The target was the tail terminator from Streptosporangiaceae, possibly a single domain of it: MVDVEALVATWIEANVDNIRGMSETPANLDALVPVAKVRRVGGPYDGFKADRATVDIDVFDSTRDGAIAAALHVQWALHHRFDRSKVGDAVVCRVETLTSPRPLPYDNTGLRRFGATYRITVHSA

The starting design was a 64-residue minibinder: MKNKKEYEEFIDFVEEQIKILEEELKSDDFDGDDPEEEKKELKEVIKDIKGFLKELKEKLKKLQ

Modelled complex:
């Protein structure tokens, strides 16, 4: 079974220039931005090889303009590079944007956060 | 972005996202606790993305 959360975070880290991918935000987040945090929030698994994961991706940067730019870059890369690709033993069959990037509040006012939600369908090879 | 073709693809993508968000705004389908604030926030996001689009187009011209 493919860990879609880790797959997406690792893929962003390797393939989207100047953006770190991770599953949890560390205490020193402000030193690491721009960062894309990937969290699986649901989605059915069909019991065989298909996983239709719903993932939240929050993008952090020190400025609003930086966070928006990074969020759009991630969204573009998911649709144009990750979609229909093979990553190790996983086949990425479909990427859908369910909620476009939007500003979200964050306790550290020195950071700006934009969140989006995607449906990512993955098969095991 | 590393080349003109990738900038053009990204610009096309950003233009499409603006259209999608403008259609969302037009549909007036806001059903949260504060629909007017949600609508205002979406308008601000669209404005910000349009600003980003302008910057992308300027960078594309410099790749000529």
């Amino acid at each position: 079974m493919v860990d879609v959360e880790a797959l997406v975070a690792t893929w962003i880290e390797a393939n989207v220039d100047n953006i770190r991918g991770m599953s949890e935000t560390p205490a020193n987040l402000d030193a690491l931005v721009p960062v894309a945090k990937v969290r699986r929030v649901g989605g059915p698994y069909d019991g065989f090889k298909a996983d239709r994961a719903t993932v939240d991706i929050d993008v952090f940067d020190s400025t609003r303009d930086g966070a928006i730019a990074a969020a759009l870059h991630v969204q573009w890369a998911l649709h144009h590079r990750f979609d229909r690709s093979k990553v190790g033993d996983a086949v990425v069959c479909r990427v859908e944007t369910l909620t476009s990037p939007r500003p979200l509040p964050y306790d550290n006012t020195g950071l700006r956060r934009f969140g989006a939600t995607y449906r990512i369908t993955v098969h095991s090879a | 972005m590393k080349n003109k073709k990738e900038y053009e693809e990204f610009i096309d993508f950003v233009e499409e996202q603006i259209k999608i968000l403008e259609e969302e705004l037009k549909s007036d389908d806001f059903d949260g606790d504060d629909p007017e604030e949600e609508k205002k926030e979406l308008k601000e996001v669209i404005k910000d993305i349009k600003g980003f689009l302008k910057e992308l187009k300027e960078k594309l011209k410099k790749l000529q």

All structures and changes in binding described here were predicted by computation, and none was measured.

Binding after Met1→Gly/Glu6→Asp/Phe10→Leu/Val45→Thr was predicted to be weaker than for the starting design. That design remained the template, meaning the best binder so far and the parent of each new mutant. Gly1 exchanged methionine's packing against target His73 and Trp76 for a backbone hydrogen bond to target Asp17, and Asp6 kept the salt bridge to target Arg81. Of the target's Leu72, His73 and Trp76, which Phe10 had covered, Leu10 reached only Trp76. Thr45 only grazed target Pro103, so reduced nonpolar contact along both binder helices may have been the cost.

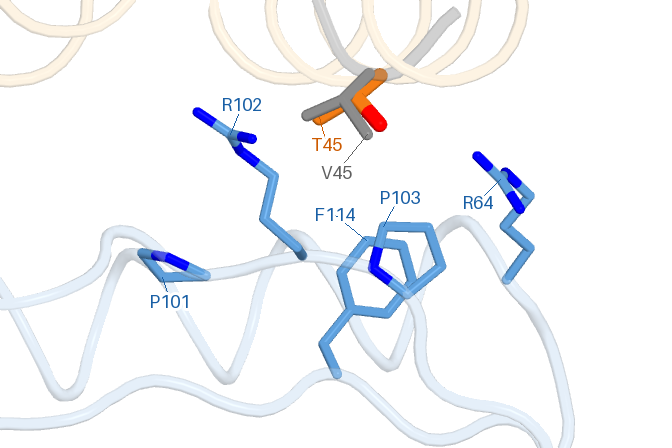
Val45→Thr near target Arg64, Pro103 and Phe114, with the old side chain gray, the new one orange and target residues blue. The close-ups each come from a single predicted structure, whose polar contacts are dashed; only those that persist from model to model count as bonds in the text.

Phe10→Trp/Phe13→Val/Glu24→Thr/Glu44→Asp probably left the binder holding the target far less tightly, according to the prediction. The mutant could not be placed reliably, so its contacts were unknown. In the template, the two phenylalanines had covered the target's surface from Leu72 to His80, and Glu24 had paired with target Arg102. Enlarging one ring while removing the other may have spoiled the fit.

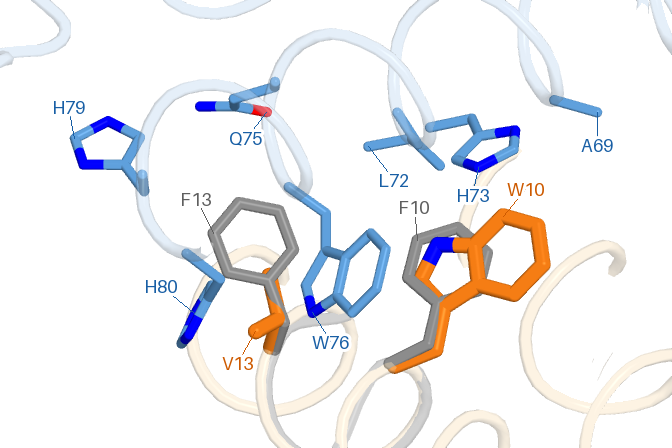
Phe13→Val and Phe10→Trp near target Leu72, Trp76 and His80, with the mutant laid onto the template's pose.

The Met1→Ile/Phe13→Tyr/Glu24→Gln/Phe52→Met mutant fell far short of the template in predicted binding. Again no dependable pose emerged. Tyrosine added a hydroxyl to a ring that had rested against target Gln75, Trp76, His79 and His80, while glutamine removed the charge that had paired with target Arg102. Either could have hurt, as could the other two substitutions.

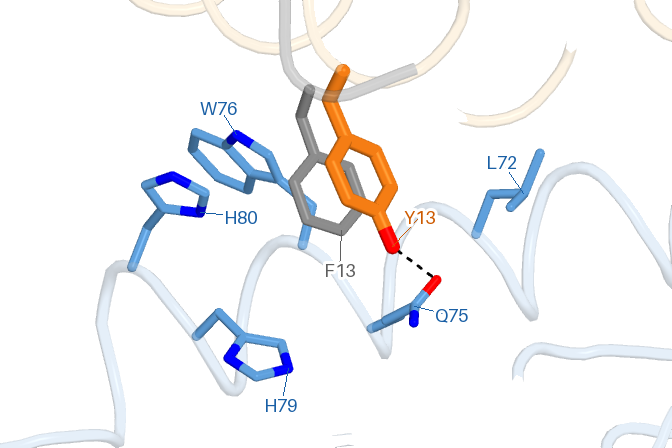
Phe13→Tyr among target Leu72, Gln75, Trp76, His79 and His80.

With Phe10→Tyr/Glu24→Trp/Leu42→Tyr/Ile49→Thr, the modelled hold on the target was looser. Trp24 and Tyr42 both lay against target Arg102, but the salt bridge to it was gone. Tyr10 contacted only target Trp76, and the small, polar Thr49 largely withdrew from target Leu72. The binder's Gln17 also lost its hydrogen bond to target Gln75. The added aromatic contacts apparently did not cover these losses.

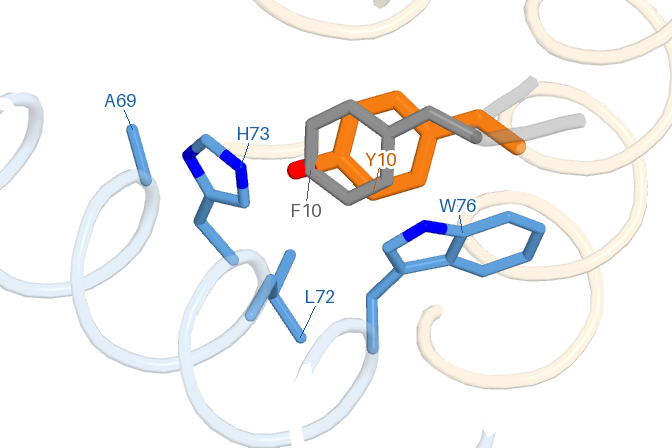
Phe10→Tyr beside target Ala69, Leu72, His73 and Trp76.

Predicted binding after Met1→Gly/Lys2→Leu/Glu9→Ser/Gly51→Lys was stronger, and this mutant became the template. Gly1 hydrogen-bonded through its backbone to target Asp17, while Leu2 took over from Met1 against target Trp76. Ser9 gave up a salt bridge to target Arg81 but both touched and hydrogen-bonded to Trp76, and the binder's Glu6 also settled against that ring. On the second helix, Lys51 formed a salt bridge with target Asp65 where glycine had offered nothing. Fuller enclosure of the tryptophan and the new charge pair were both plausible sources of the gain.

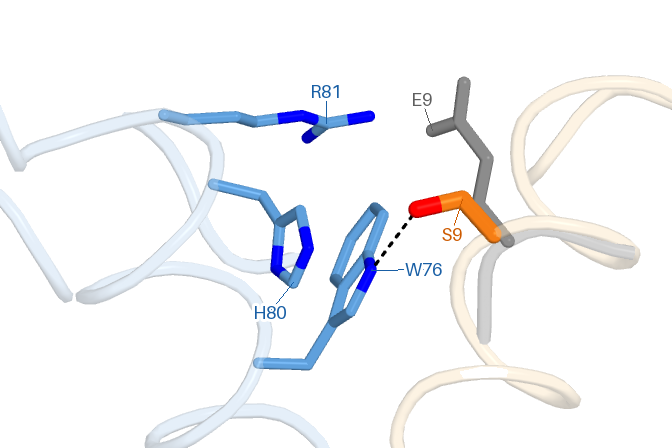
Glu9→Ser near target Trp76, His80 and Arg81.

Glu6→Leu/Glu41→Ser/Leu42→Ile/Asp48→Glu was expected to leave the binder much less tightly attached. Leu6 still met target Trp76 but could not pair with target Arg81, and Ser41 scarcely reached target Pro103. Glu48 kept the salt bridge to target Arg64. The binder's Gly1 and Leu2 also lost their contacts, suggesting that the interface had loosened at both ends.

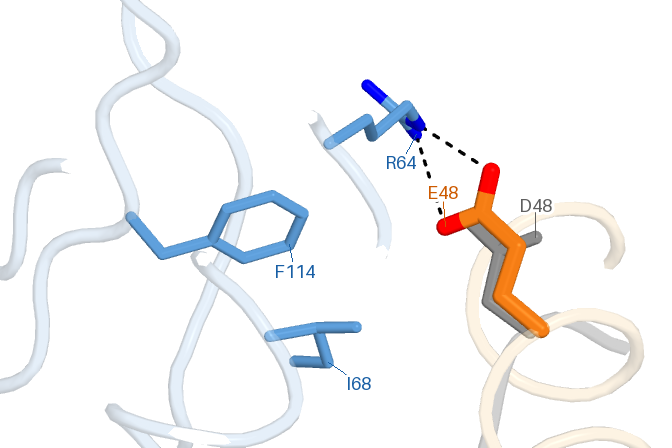
Asp48→Glu near target Arg64, Ile68 and Phe114.

The Tyr7→Asn/Phe10→Leu/Phe30→Leu/Asp33→Met mutant underperformed the template in computed binding. Only position 10 faced the target, where leucine kept His73 and Trp76 but lost Leu72. The binder's Gln17 also lost its bond to target Gln75. The other substitutions made no lasting target contact, though removing two aromatic side chains might have affected the binder's own fold.

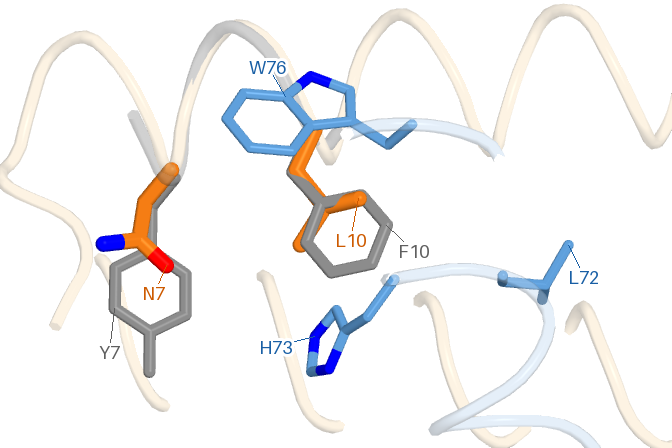
Phe10→Leu and Tyr7→Asn, shown with target Leu72, His73 and Trp76.

For Glu6→Asp/Phe10→Tyr/Asp48→Arg/Phe52→Met, the predicted effect was a looser hold. Asp6 and Met52 preserved their predecessors' contacts, and Tyr10 added a hydrogen bond to the backbone of target His73. Arg48 reversed the local charge pattern, pairing with target Asp65 but placing a positive charge beside target Arg64. That repulsion may have contributed, although the contacts gave no clear explanation.

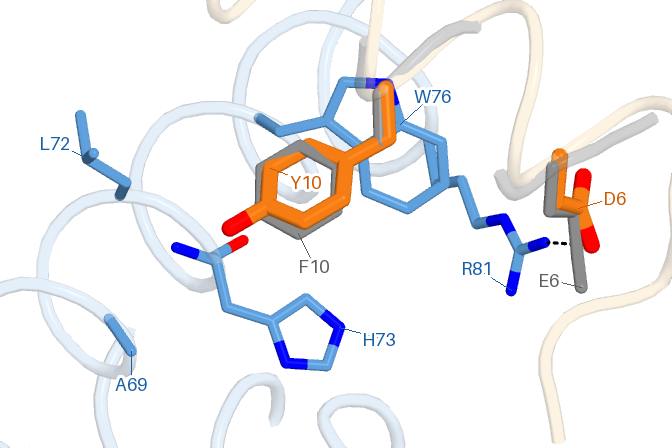
Phe10→Tyr and Glu6→Asp near target His73, Trp76 and Arg81.

Binding after Leu2→Met/Leu21→Tyr/Glu41→Thr/Glu44→Asp was predicted to be about the same, and the template was kept. Met2 reached target His73 as well as Trp76. Tyr21 lay against target Ser100 and hydrogen-bonded to the backbone of target Pro101, while Thr41 maintained the contact with target Pro103. The binder's Ile49 lost target Ile68, however, and the additions brought no net benefit.

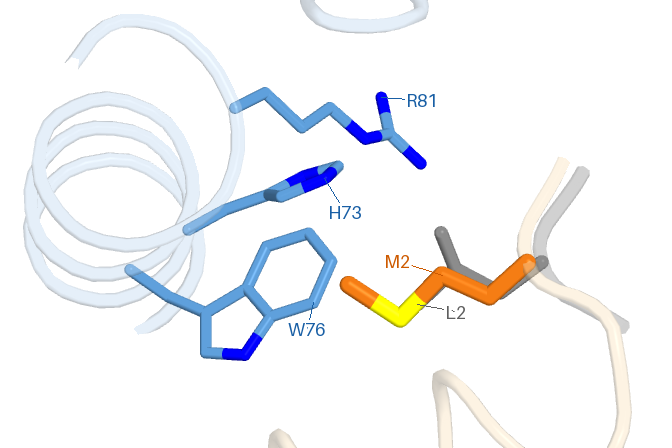
Leu2→Met near target His73, Trp76 and Arg81.

Leu2→Tyr/Phe13→Ser/Asp48→Trp/Phe52→Leu probably left the binder far less tightly bound, by the prediction. Tyr2 gained a hydrogen bond to target His73, and Trp48 traded the salt bridge to target Arg64 for packing against that residue and target Phe114. Ser13, though, retained almost none of phenylalanine's broad contact, and Leu52 lost target Leu72. Stripping these rings from the target's helix was a likely cause.

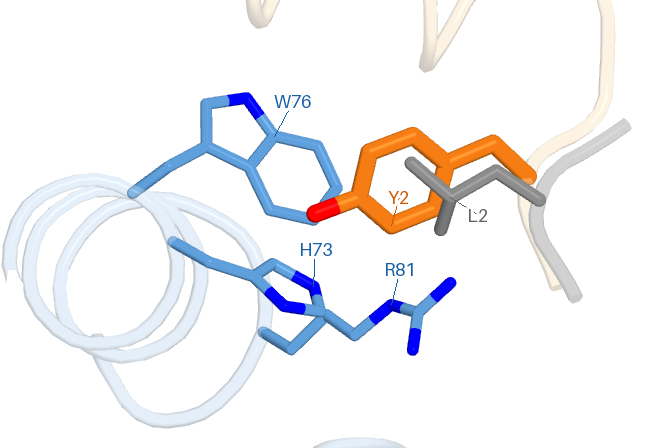
Leu2→Tyr near target His73, Trp76 and Arg81.

The Ser9→Trp/Leu21→Lys/Glu24→Lys/Glu44→Asn mutant's predicted binding was far below the template's. Despite its size, Trp9 only brushed target Trp76 and lacked serine's hydrogen bond. Lys24 lost the salt bridge to target Arg102, and the binder's Phe13 and Gln17 shed contacts. Lys21 bonded to the backbone of target Pro101 and Asn44 met target Arg64, but two new positive charges near Arg102 were probably unfavorable.

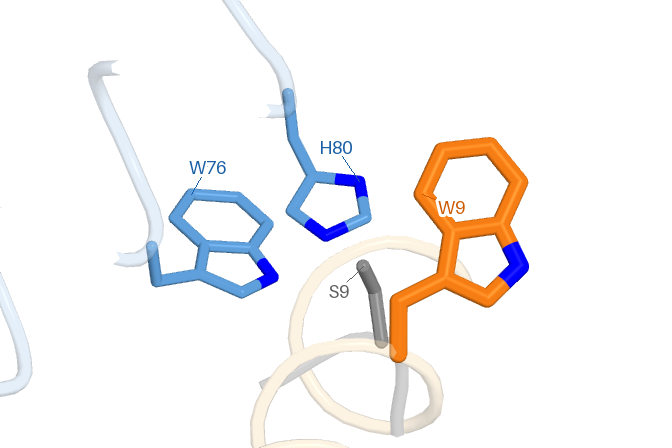
Ser9→Trp beside target Trp76 and His80.

With Ser9→Glu/Leu21→Ala/Val45→Phe/Ile49→Met, the computed hold was much looser. Glu9 regained the salt bridge to target Arg81 but lacked serine's hydrogen bond to target Trp76, and Ala21 made no contact. Phe45 reached target Ile68, Pro101 and Phe114, while Met49 lost Ile68 and neither position 41 nor 45 still rested on target Pro103. The bulky ring may have disturbed the seating of the second helix.

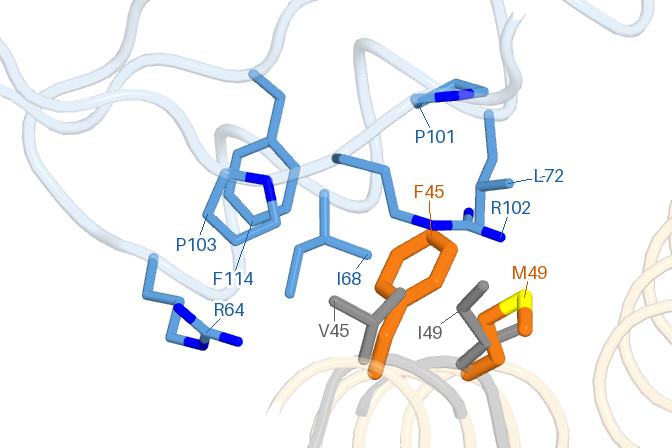
Val45→Phe and Ile49→Met near target Ile68, Leu72, Pro103 and Phe114.

Binding after Phe10→Lys/Glu24→Gln/Ile49→Tyr/Phe52→Met was predicted to be far weaker. Lys10 hydrogen-bonded to target His73 but lost target Leu72, and Gln24 no longer engaged target Arg102. Tyr49 and Met52 kept the earlier packing, and the tyrosine added a bond to the backbone of target Pro101. The new hydrogen bonds perhaps could not repay the lost salt bridge and the cost of a charge on a largely nonpolar surface.

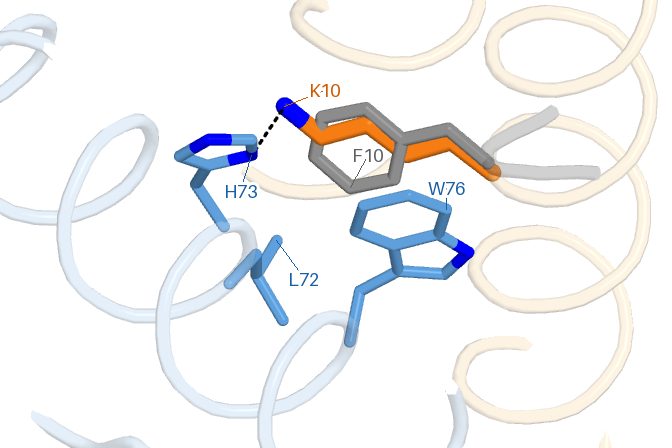
Phe10→Lys beside target Leu72, His73 and Trp76.

Phe10→Tyr/Glu41→Ser/Glu44→Asp/Asp48→Ser was expected to leave the binder holding the target much less tightly. Tyr10 again bonded to the backbone of target His73. Ser48 replaced the salt bridge to target Arg64 with a hydrogen bond to target Asp65, while Ser41 and Asp44 only skimmed the surface. Thin coverage of target Arg64 and Pro103 may have mattered, along with contacts lost by the binder's Ser9, Phe13 and Gln17.

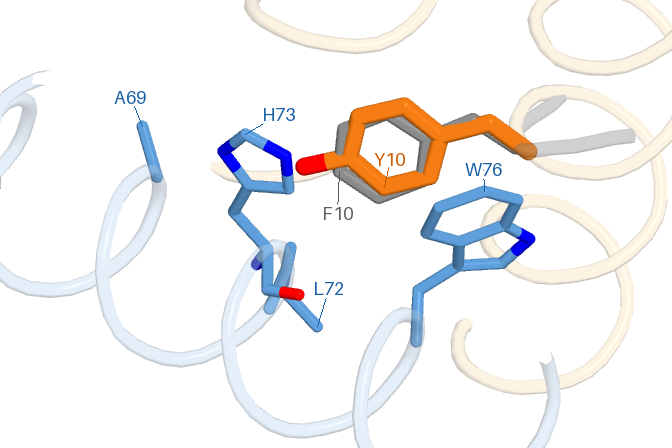
Phe10→Tyr near target Ala69, Leu72, His73 and Trp76.

The Glu6→Gln/Glu41→Asp/Leu42→Thr/Glu44→Pro mutant trailed the template in modelled binding. Gln6 stayed against target Trp76 without the salt bridge to target Arg81. The shorter Asp41 no longer reached target Pro103, and Thr42 lost a faint contact with target Arg102. Pro44, which cannot donate a backbone hydrogen bond, may also have strained the second helix.

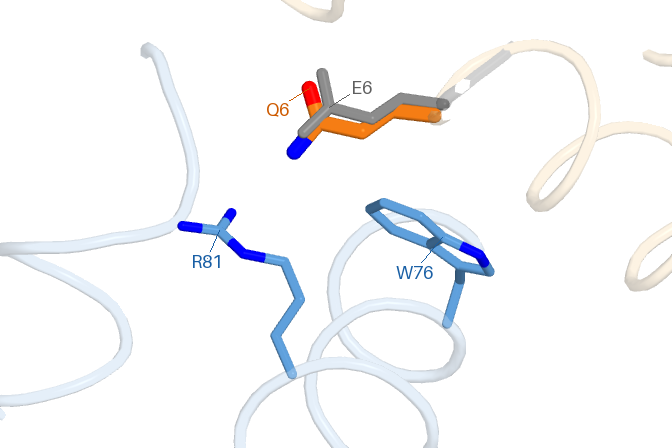
Glu6→Gln near target Trp76 and Arg81.

For Glu6→Arg/Gln17→Asp/Glu24→Asn/Glu41→Asp, the predicted effect was a far looser hold. The binder adopted a different pose, with Arg6 at target Pro34 and Asp61, and Asp17 at target Trp76 and Arg81. Asn24 and Asp41 had no steady partners. Reversing the charge facing Arg81 while removing the partner of target Arg102 may have disfavored the original arrangement.

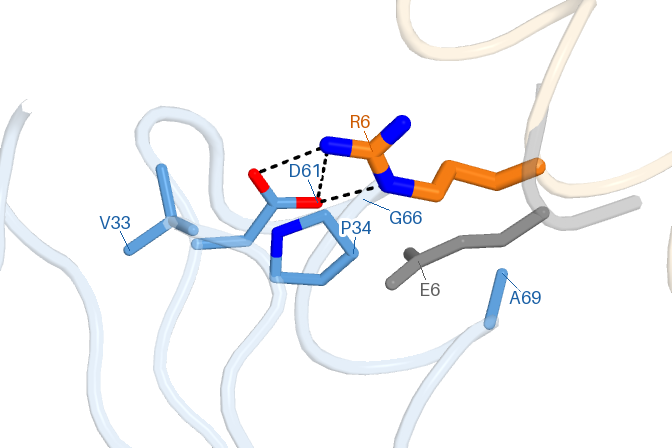
Glu6→Arg near target Val33, Pro34 and Asp61, with the template laid onto the new pose.

Binding after Glu6→Gln/Phe10→Leu/Glu44→Leu/Asp48→Ser was predicted to be stronger, making this the new template. Leu44 lay along target Arg64, whose long side chain offers nonpolar surface that glutamate had hardly used. Ser48 hydrogen-bonded to target Asp65, replacing an aspartate that had paired with Arg64 but sat close to Asp65's like charge. Gln6 and Leu10 both contacted target Trp76. The binder's Phe13 gained target Leu72 while leaving His79 and His80, and its Val45 gained target Phe114. Gln6, Leu10 and Ser48 had each appeared in poorer mutants, so Leu44 or the combination may have been decisive, outweighing the lost salt bridges.

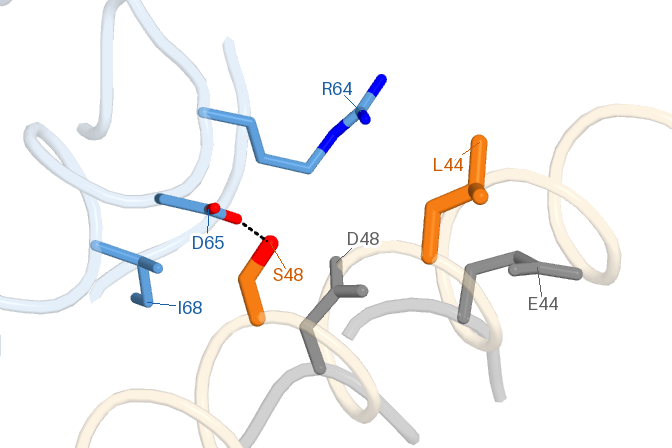
Asp48→Ser and Glu44→Leu near target Arg64, Asp65 and Ile68.

Gln6→Asp/Glu41→Arg/Leu44→Thr/Phe52→Leu probably left the binder far less tightly bound, and the prediction placed it in another pose. Asp6 and Thr44 had no stable contacts, Arg41 had left target Pro103, and Leu52 had moved from target Ala69 to Leu72, His73 and Trp76. Losing Leu44 and putting a positive charge near target Arg64 could both have unsettled the second helix.

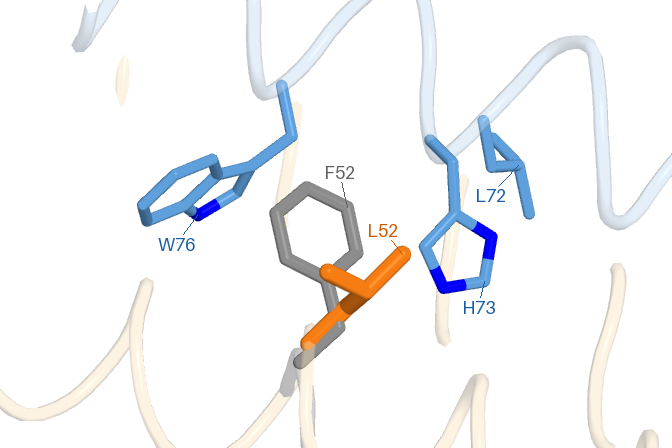
Phe52→Leu near target Leu72, His73 and Trp76, with the template laid onto the new pose.

The Gln6→Glu/Val45→Thr/Phe52→Tyr/Glu55→Ser mutant roughly matched the template in predicted binding and did not replace it. Glu6 restored the salt bridge to target Arg81, and Tyr52 reached target Leu72 as well as Ala69. Thr45 kept target Phe114 but exchanged Pro103 for Ile68, and the binder's Glu41 left Pro103 to pair with target Arg64. Position 55 stayed clear of the target. The gains and losses seemed to cancel.

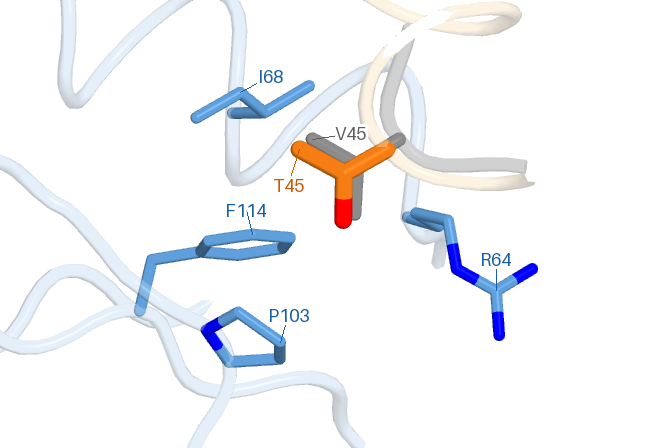
Val45→Thr near target Arg64, Ile68, Pro103 and Phe114.

The best design overall, with a confidently modelled interface and stronger predicted binding than the start, combined Met1→Gly/Lys2→Leu/Glu9→Ser/Gly51→Lys with Glu6→Gln/Phe10→Leu/Glu44→Leu/Asp48→Ser: GLNKKQYESLIDFVEEQIKILEEELKSDDFDGDDPEEEKKELKLVIKSIKKFLKELKEKLKKLQ

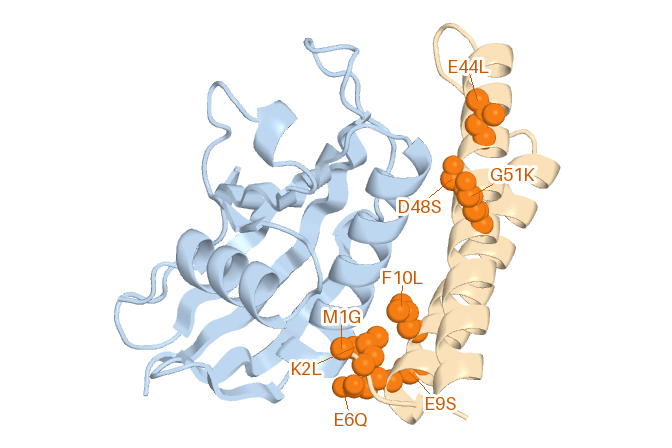
The final complex, with the target pale blue, the binder pale orange and side chains that differ from the start as orange spheres.

Because substitutions always came in groups, the preferences at single positions remained inferences. The predictions favored enclosing target Trp76 with the binder's Leu2, Gln6, Ser9, Leu10 and Phe13, with Gly1 bonding to target Asp17. Every mutant that replaced Phe13 fared far worse. Position 10 suited leucine or phenylalanine depending on its neighbors, and the salt bridge from position 6 to target Arg81 was dispensable.

On the binder's second helix, the predictions favored compact nonpolar residues: Leu44 against target Arg64, Val45 against Pro103 and Phe114, and Ile49 against Ile68 and Leu72. They also favored an aromatic ring at 52 over target Ala69, glutamate or threonine at 41 beside Pro103, and Ser48 with Lys51 to complement Asp65. Changes to avoid included bulk at 9 or 45, serine or aspartate at 41, and positive charges facing the target's arginines. Replacing Glu24 always accompanied weaker predicted binding too, although its salt bridge to target Arg102 was not among the final design's contacts.